# Minibinder design review: a PaaI family thioesterase

The target is a PaaI family thioesterase from Phyllobacteriaceae.

Target sequence: MSADQSRLDAMKTFLAEAFAPWVKALNIEPVDVSEAGAVFRIPAGDNLARTGGIVCGQALSAIADTVGVLTLIGINDDGRIMTTVDMTTHFMRPVSTGDIEATVTILSNGRRMATARIDIRQVGSPKVCAGATCAYAYMG

Starting binder: KSFEDIWWEKSKPFMEKVDELMLENMDDDDDDNDFSYTARMVFYPAKDEDGNDTIGIKFFLTPHKN

This is the structural model for those sequences.
Amino acid sequence: MSADQSRLDAMKTFLAEAFAPWVKALNIEPVDVSEAGAVFRIPAGDNLARTGGIVCGQALSAIADTVGVLTLIGINDDGRIMTTVDMTTHFMRPVSTGDIEATVTILSNGRRMATARIDIRQVGSPKVCAGATCAYAYMG
Amino acid sequence: KSFEDIWWEKSKPFMEKVDELMLENMDDDDDDNDFSYTARMVFYPAKDEDGNDTIGIKFFLTPHKN
């Protein structure tokens, strides 16, 4: 728990200090982290939605990529930064505004590349609305 | 321009199309949609109009009938 709390704090600090203002406006809240992944809460408001209260796909993709990076920052705790190589998102159900949750699972984490799976669902529902697989290259 | 800004600007028209398709196929009282969509983005080094380094993005969209 202490080591996991330290990782969580590092993720929160990195999010507050390292990302562009529009990324910070996604309101991503790190909730939990372990060696295998992390959980994030996003209170998605109208600023992320199209007319009709549906969170836009652009915001969902940005959330997925950002939480993948944050998870690796927290787990690695070694100062390495990464760039996104590709991401594939399956949009299966519309996402309504309100509390949503992103669950990150680290599938592979080597010296040069990492791969993460991100599942996005509405809090209170077990159904995954969007799922992403992101590949990252470490820089340097 | 930062990577995040480039990403946000370039992805907008593509993701708006995805949103339109999702909304057209939404069933608001059923867990099963008629379609789901796979959206893929591949990032590569590129040059802007002035010859400066930037990031290019290739986009792929595949609908899946459920």
């Amino acid at each position: 728990m202490s080591a996991d709390q330290s990782r969580l704090d590092a993720m929160k600090t990195f999010l507050a200090e390292a990302f562009a203002p529009w990324v910070k406006a996604l309101n991503i809240e790190p909730v939990d982290v372990s060696e295998a992944g992390a959980v994030f809460r996003i209170p998605a408001g109208d600023n992320l939605a199209r007319t009709g209260g549906i969170v836009c796909g652009q915001a969902l993709s940005a959330i997925a990529d950002t939480v993948g990076v944050l998870t690796l920052i927290g787990i690695n705790d070694d100062g390495r930064i990464m760039t996104t190589v590709d991401m594939t998102t399956h949009f299966m159900r519309p996402v309504s505004t309100g509390d949503i949750e992103a669950t990150v699972t680290i599938l592979s984490n080597g010296r040069r590349m990492a791969t993460a799976r991100i599942d996005i669902r509405q809090v209170g529902s077990p159904k995954v609305c969007a799922g992403a697989t992101c590949a990252y290259a470490y820089m340097g | 321009k930062s990577f995040e800004d480039i990403w946000w600007e370039k992805s907008k028209p593509f993701m708006e199309k995805v949103d339109e398709l999702m909304l057209e196929n939404m069933d608001d009282d059923d867990d099963d949609n008629d379609f789901s969509y796979t959206a893929r983005m591949v990032f590569y080094p590129a040059k802007d109009e002035d010859g400066n380094d930037t990031i290019g993005i290739k986009f792929f969209l595949t609908p899946h009938k459920n």

All structures and binding outcomes here are computed predictions, untested by experiment.

## 1. Phe3Tyr

Phe3, early in the binder's first helix, only grazes target Asp65 and Thr84. With tyrosine there, predicted affinity is essentially unchanged, and the starting design remains the running best. The new ring makes no lasting contact, so its hydroxyl apparently finds no partner.

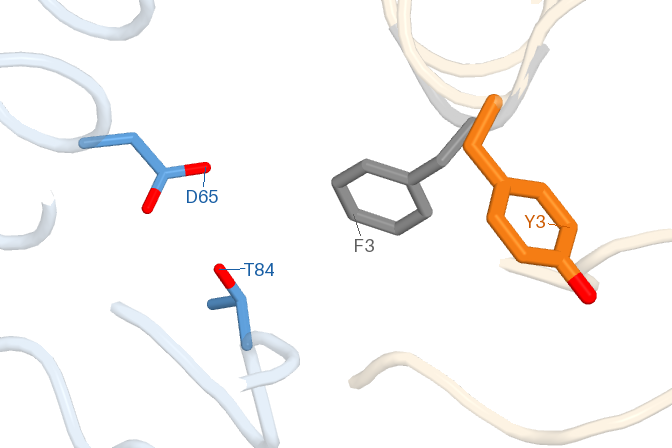
Phe3Tyr near target Asp65 and Thr84, with the old side chain gray, the new one orange and target residues blue. Each close-up shows one of several predicted models, with close polar atoms joined by dashes; only those that persist from model to model count as bonds in the text.

## 2. Trp8Leu and Glu20Asp

Both swaps lie in the binder's first helix. Trp8 rests against target Trp22 and Gln58, with a backbone hydrogen bond to the latter, while Glu20 brushes target Arg50. The pair is predicted to improve binding, and both are carried forward.

Leu8 preserves the tryptophan's contacts, and Asp20 forms a salt bridge with Arg50. Binder Glu4, Trp7 and Glu16 also gain contacts, with target Ala20, Gln58 and Arg50 respectively. The helix may sit more snugly, but neither swap can be credited alone.

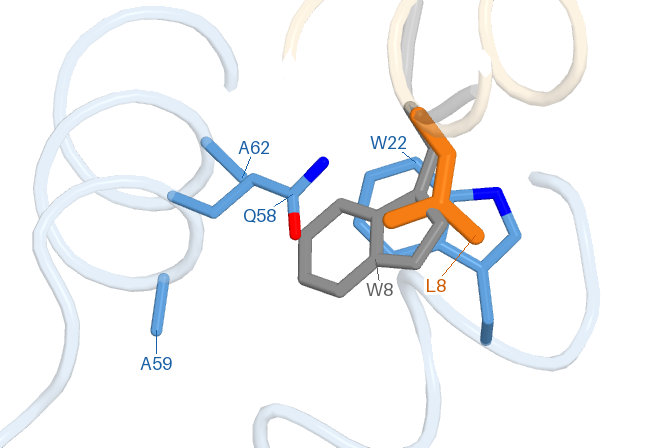
Trp8Leu with target Trp22, Gln58, Ala59 and Ala62.

## 3. Met15Phe

Midway along the same helix, Met15 lies against target Gly57, Gln58 and Phe91. The phenylalanine variant is a better predicted binder and becomes the running best. The ring keeps those neighbors and reaches target Ser61, although binder Val42 loses touch with target Asp86. A broad, rigid side chain probably fills the space beside the glycine more fully.

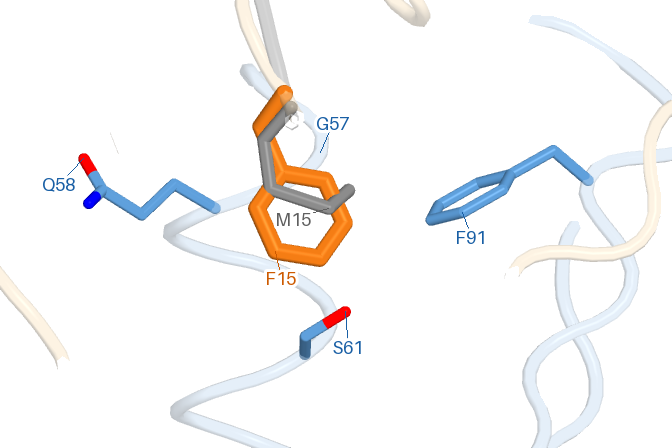
Met15Phe among target Gly57, Gln58, Ser61 and Phe91.

## 4. Lys12His

Helical Lys12 makes only glancing contact with target Gln58. Histidine leaves predicted affinity about level and is not adopted. Its contact is just as faint, which suggests a peripheral position. A backbone hydrogen bond appears between binder Asp31 and target Arg93, without evident benefit.

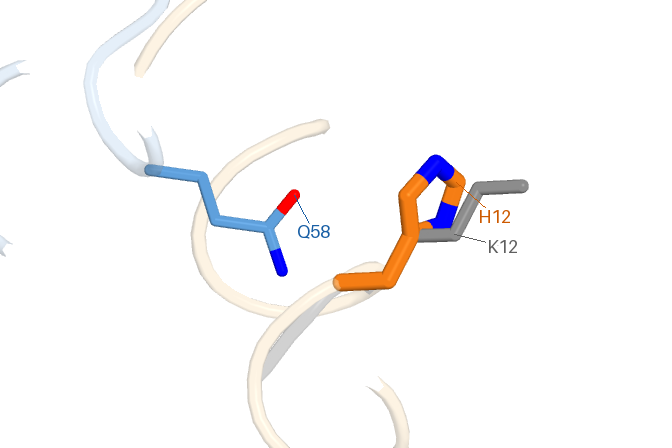
Lys12His beside target Gln58.

## 5. Met22His

Binder Met22, late in the first helix, nestles against target Phe91, Arg93 and Pro94. With histidine, predicted affinity is much lower, so methionine stays. His22 still meets Phe91 and Pro94 but loses Arg93. This largely nonpolar patch likely suits a flexible, hydrophobic chain better than a polar ring with no hydrogen-bond partner there.

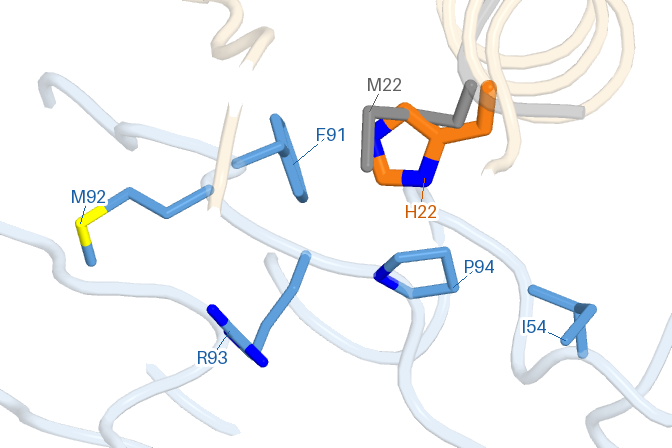
Met22His with target Ile54, Phe91, Met92, Arg93 and Pro94.

## 6. Trp7Ser

Trp7, in the binder's first helix, spans target Trp22, Gln58, Ser61 and Ala62. Swapping it for serine is predicted to impair binding, and the running best stands. Ser7 holds none of these contacts. The likely cost is the surface that the large indole buried, which small gains elsewhere do not offset.

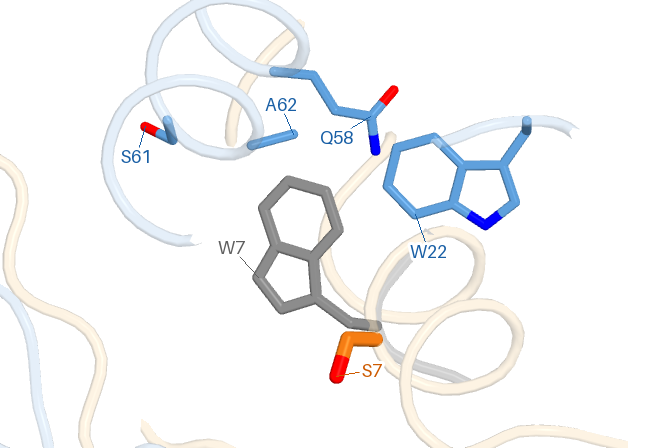
Trp7Ser with target Trp22, Gln58, Ser61 and Ala62.

## 7. Met26Tyr and Asn33Asp

In the loop after the binder's first helix, Met26 touches target Pro94, and Asn33 hydrogen-bonds to the backbone of target Met92. This variant is a poorer predicted binder, so both swaps are dropped.

Tyr26 keeps Pro94 and adds packing and a hydrogen bond with target Arg93, whereas Asp33 disengages. Extra charge in an already acidic loop could be unfavorable, as could the bulkier ring, and the variant cannot separate the two.

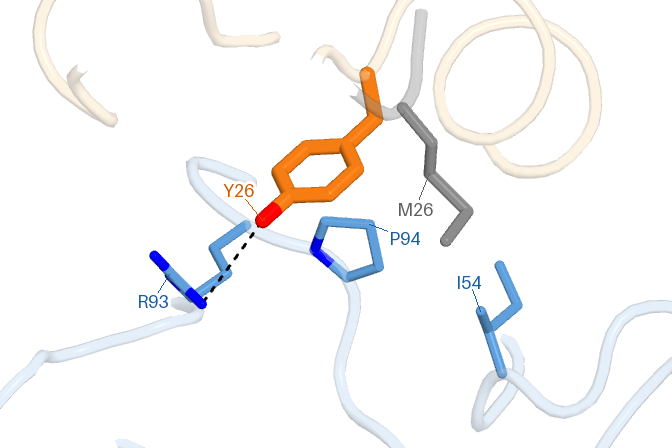
Met26Tyr with target Ile54, Arg93 and Pro94.

## 8. Glu4Trp

Near the start of the helix, binder Glu4 lies along target Phe19, Ala20, Trp22 and Val23 and hydrogen-bonds to the Ala20 backbone. Predicted affinity is lower with tryptophan, which is set aside. The ring reaches target Ala62 and Asp65 but gives up Ala20 and its hydrogen bond. A slender, polar-tipped side chain may simply fit this edge better than a bulky one.

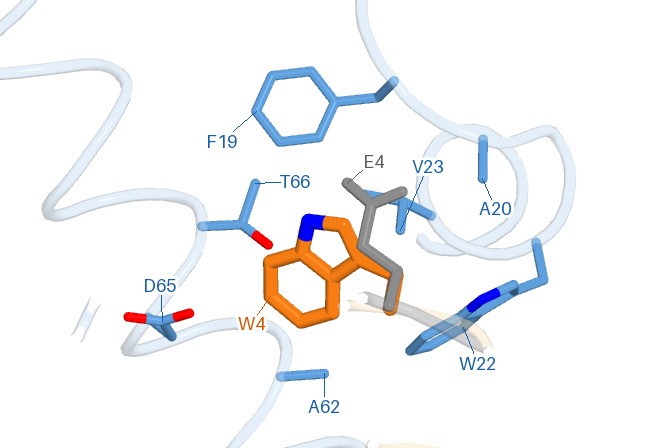
Glu4Trp with target Phe19, Ala20, Trp22, Val23, Ala62, Asp65 and Thr66.

## 9. Asn33Leu

Binder loop residue Asn33, hydrogen-bonded to the target Met92 backbone, now changes alone. Leucine makes little difference to predicted binding and is not kept. It trades the hydrogen bond for nonpolar contact with target Pro94. That bond therefore seems replaceable, though this does not show that aspartate is harmless in variant 7.

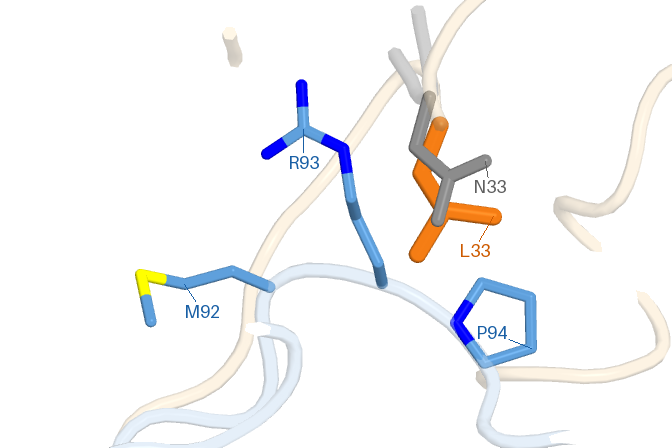
Asn33Leu near target Met92, Arg93 and Pro94.

## 10. Phe15Tyr and Glu16Gln

In the binder's helix, Phe15 contacts target Gly57, Gln58, Ser61 and Phe91, and Glu16 has a backbone hydrogen bond with target Arg50. Together the swaps are predicted to impair binding, and neither is retained.

All those contacts survive, and Tyr15 even adds a hydrogen bond to Ser61, so contacts alone do not explain the result. Burying a hydroxyl or removing a negative charge near Arg50 could each be responsible.

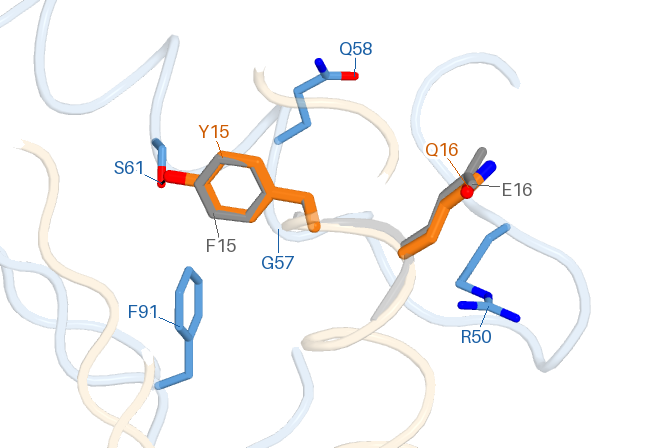
Phe15Tyr and Glu16Gln with target Arg50, Gly57, Gln58, Ser61 and Phe91.

## 11. Asp32Ser

Asp32, in the binder's acidic loop, forms a salt bridge with target Arg93. The serine variant is a comparable predicted binder, leaving the running best in place. Ser32 has no persistent target contact. The bridge probably contributes little, as is common for ion pairs exposed to water.

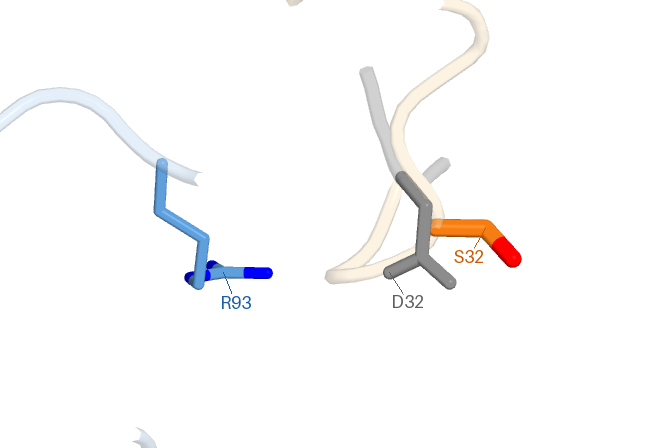
Asp32Ser near target Arg93.

## 12. Ser11Asn and Asp32Glu

Ser11, in the binder's helix, hydrogen-bonds to target Gln58, while loop residue Asp32 pairs with target Arg93. Predicted affinity is lower, and both swaps are discarded.

Asn11 keeps the hydrogen bond, but binder Trp7 loses contact with Gln58, and Glu32 only skims Arg93. Since variant 11 tolerates losing that salt bridge, crowding by the larger Asn11 is a plausible cause, although it is not tested alone.

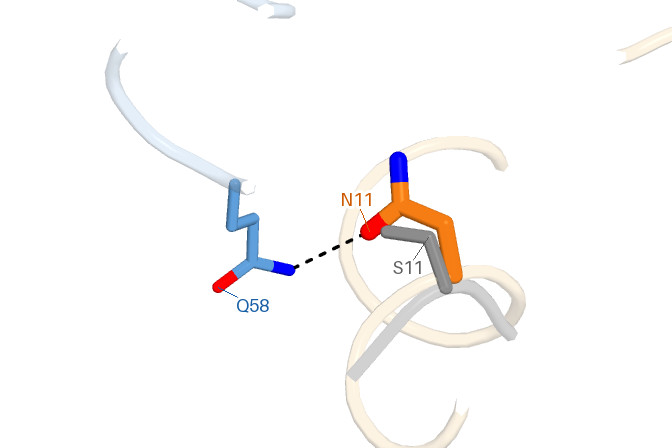
Ser11Asn beside target Gln58.

## 13. Tyr37Phe

Tyr37, on the binder's first strand, pairs backbone to backbone with target Phe91. Removing its hydroxyl leaves predicted binding about the same, and tyrosine stays. Phe37 retains the pairing and adds packing against Phe91. Binder Met26 gains contacts, while Phe15, Glu16 and Met22 lose some, so the changes may roughly cancel.

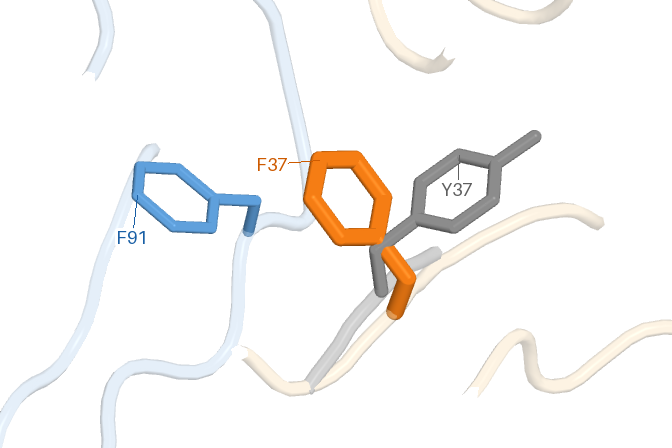
Tyr37Phe beside target Phe91.

## 14. Met41Glu

Further along that strand, Met41 both touches target Met87 and hydrogen-bonds with it through their backbones. Predicted affinity is higher with glutamate, and this variant becomes the running best.

Glu41 keeps both interactions, so its contacts offer no clear explanation. Binder Asp31 gains a backbone hydrogen bond to target Arg93, but that also appears in variants 4 and 6 without a predicted improvement.

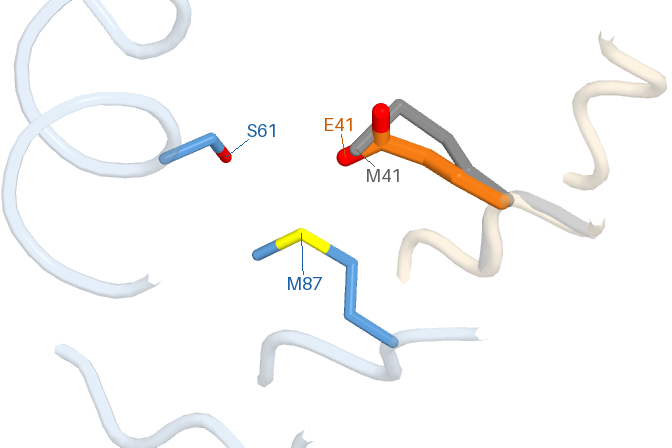
Met41Glu with target Ser61 and Met87.

## 15. Asp31Leu

Binder loop residue Asp31 has that bond to target Arg93 and lies against target Lys127, forming a salt bridge. Leucine has no appreciable effect on predicted affinity and is not carried forward. Leu31 makes no stable contact with the target, which again suggests that the loop's charge pairs are individually dispensable.

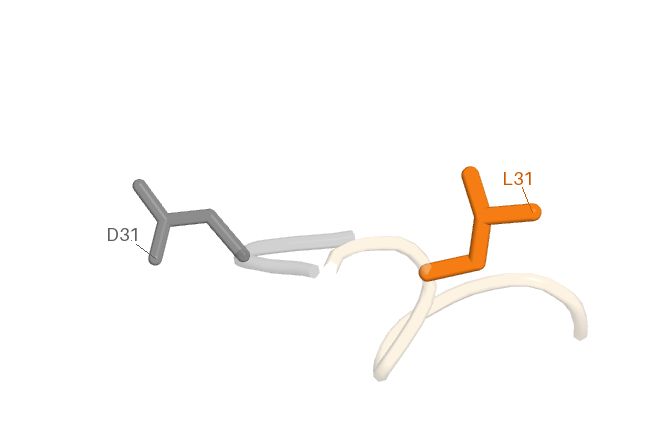
Asp31Leu, with the old binder overlaid on the new pose and no target residue near enough to draw.

## 16. Phe3Trp and Glu41Lys

Phe3, in the binder's helix, lightly touches target Asp65 and Thr84, and Glu41, on the strand, pairs with and rests against target Met87. The variant is a far poorer predicted binder and is rejected.

It cannot be placed reliably on the target, so there are no new contacts to interpret. Charge reversal at a position where glutamate is favored is one suspect. However, tolerance of tyrosine at position 3 does not rule out a problem with the larger tryptophan.

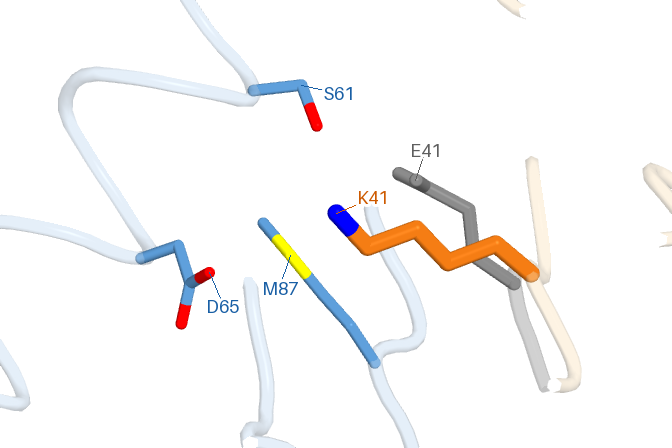
Glu41Lys with target Ser61, Asp65 and Met87.

## The final design

The best design overall is variant 14, which carries Trp8Leu, Met15Phe, Glu20Asp and Met41Glu. Its predicted affinity is much higher than the starting binder's, and its interface is modelled with confidence.

Final binder: KSFEDIWLEKSKPFFEKVDDLMLENMDDDDDDNDFSYTAREVFYPAKDEDGNDTIGIKFFLTPHKN

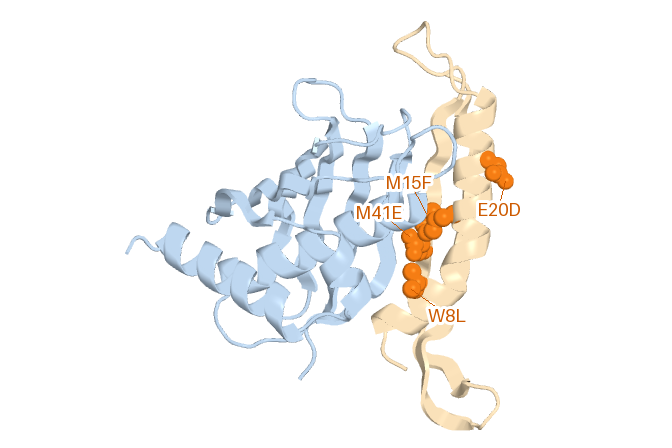
The final complex, with the target pale blue, the binder pale orange and side chains that differ from the start as orange spheres.

## What this target wants

The predictions favor a helix with hydrophobic anchors: a large aromatic at binder position 7 beside target Trp22, phenylalanine at 15 over target Gly57 and Phe91, and methionine at 22 against target Phe91, Arg93 and Pro94. Leucine suffices at 8. Polar side chains complete the fit, with binder Glu4 near target Ala20, a small Ser11 bonding to target Gln58, and binder Asp19 and Asp20 pairing with target Arg50. Of these, positions 8, 11 and 20 are only changed alongside others, and 19 is never varied.

Binder positions 37, 39, 41 and 43 pair through their backbones with target Phe91, Thr89, Met87 and Val85. The models favor glutamate over methionine at 41 and accept either tyrosine or phenylalanine at 37. Binder positions 3, 12 and 31 to 33 each tolerate the single swap tried there.

The predictions argue against shrinking binder Trp7, placing histidine at 22 or putting tryptophan at 4. They also warrant caution with the unfavorable pairs in variants 7, 10, 12 and especially 16, where the responsible swap remains unknown.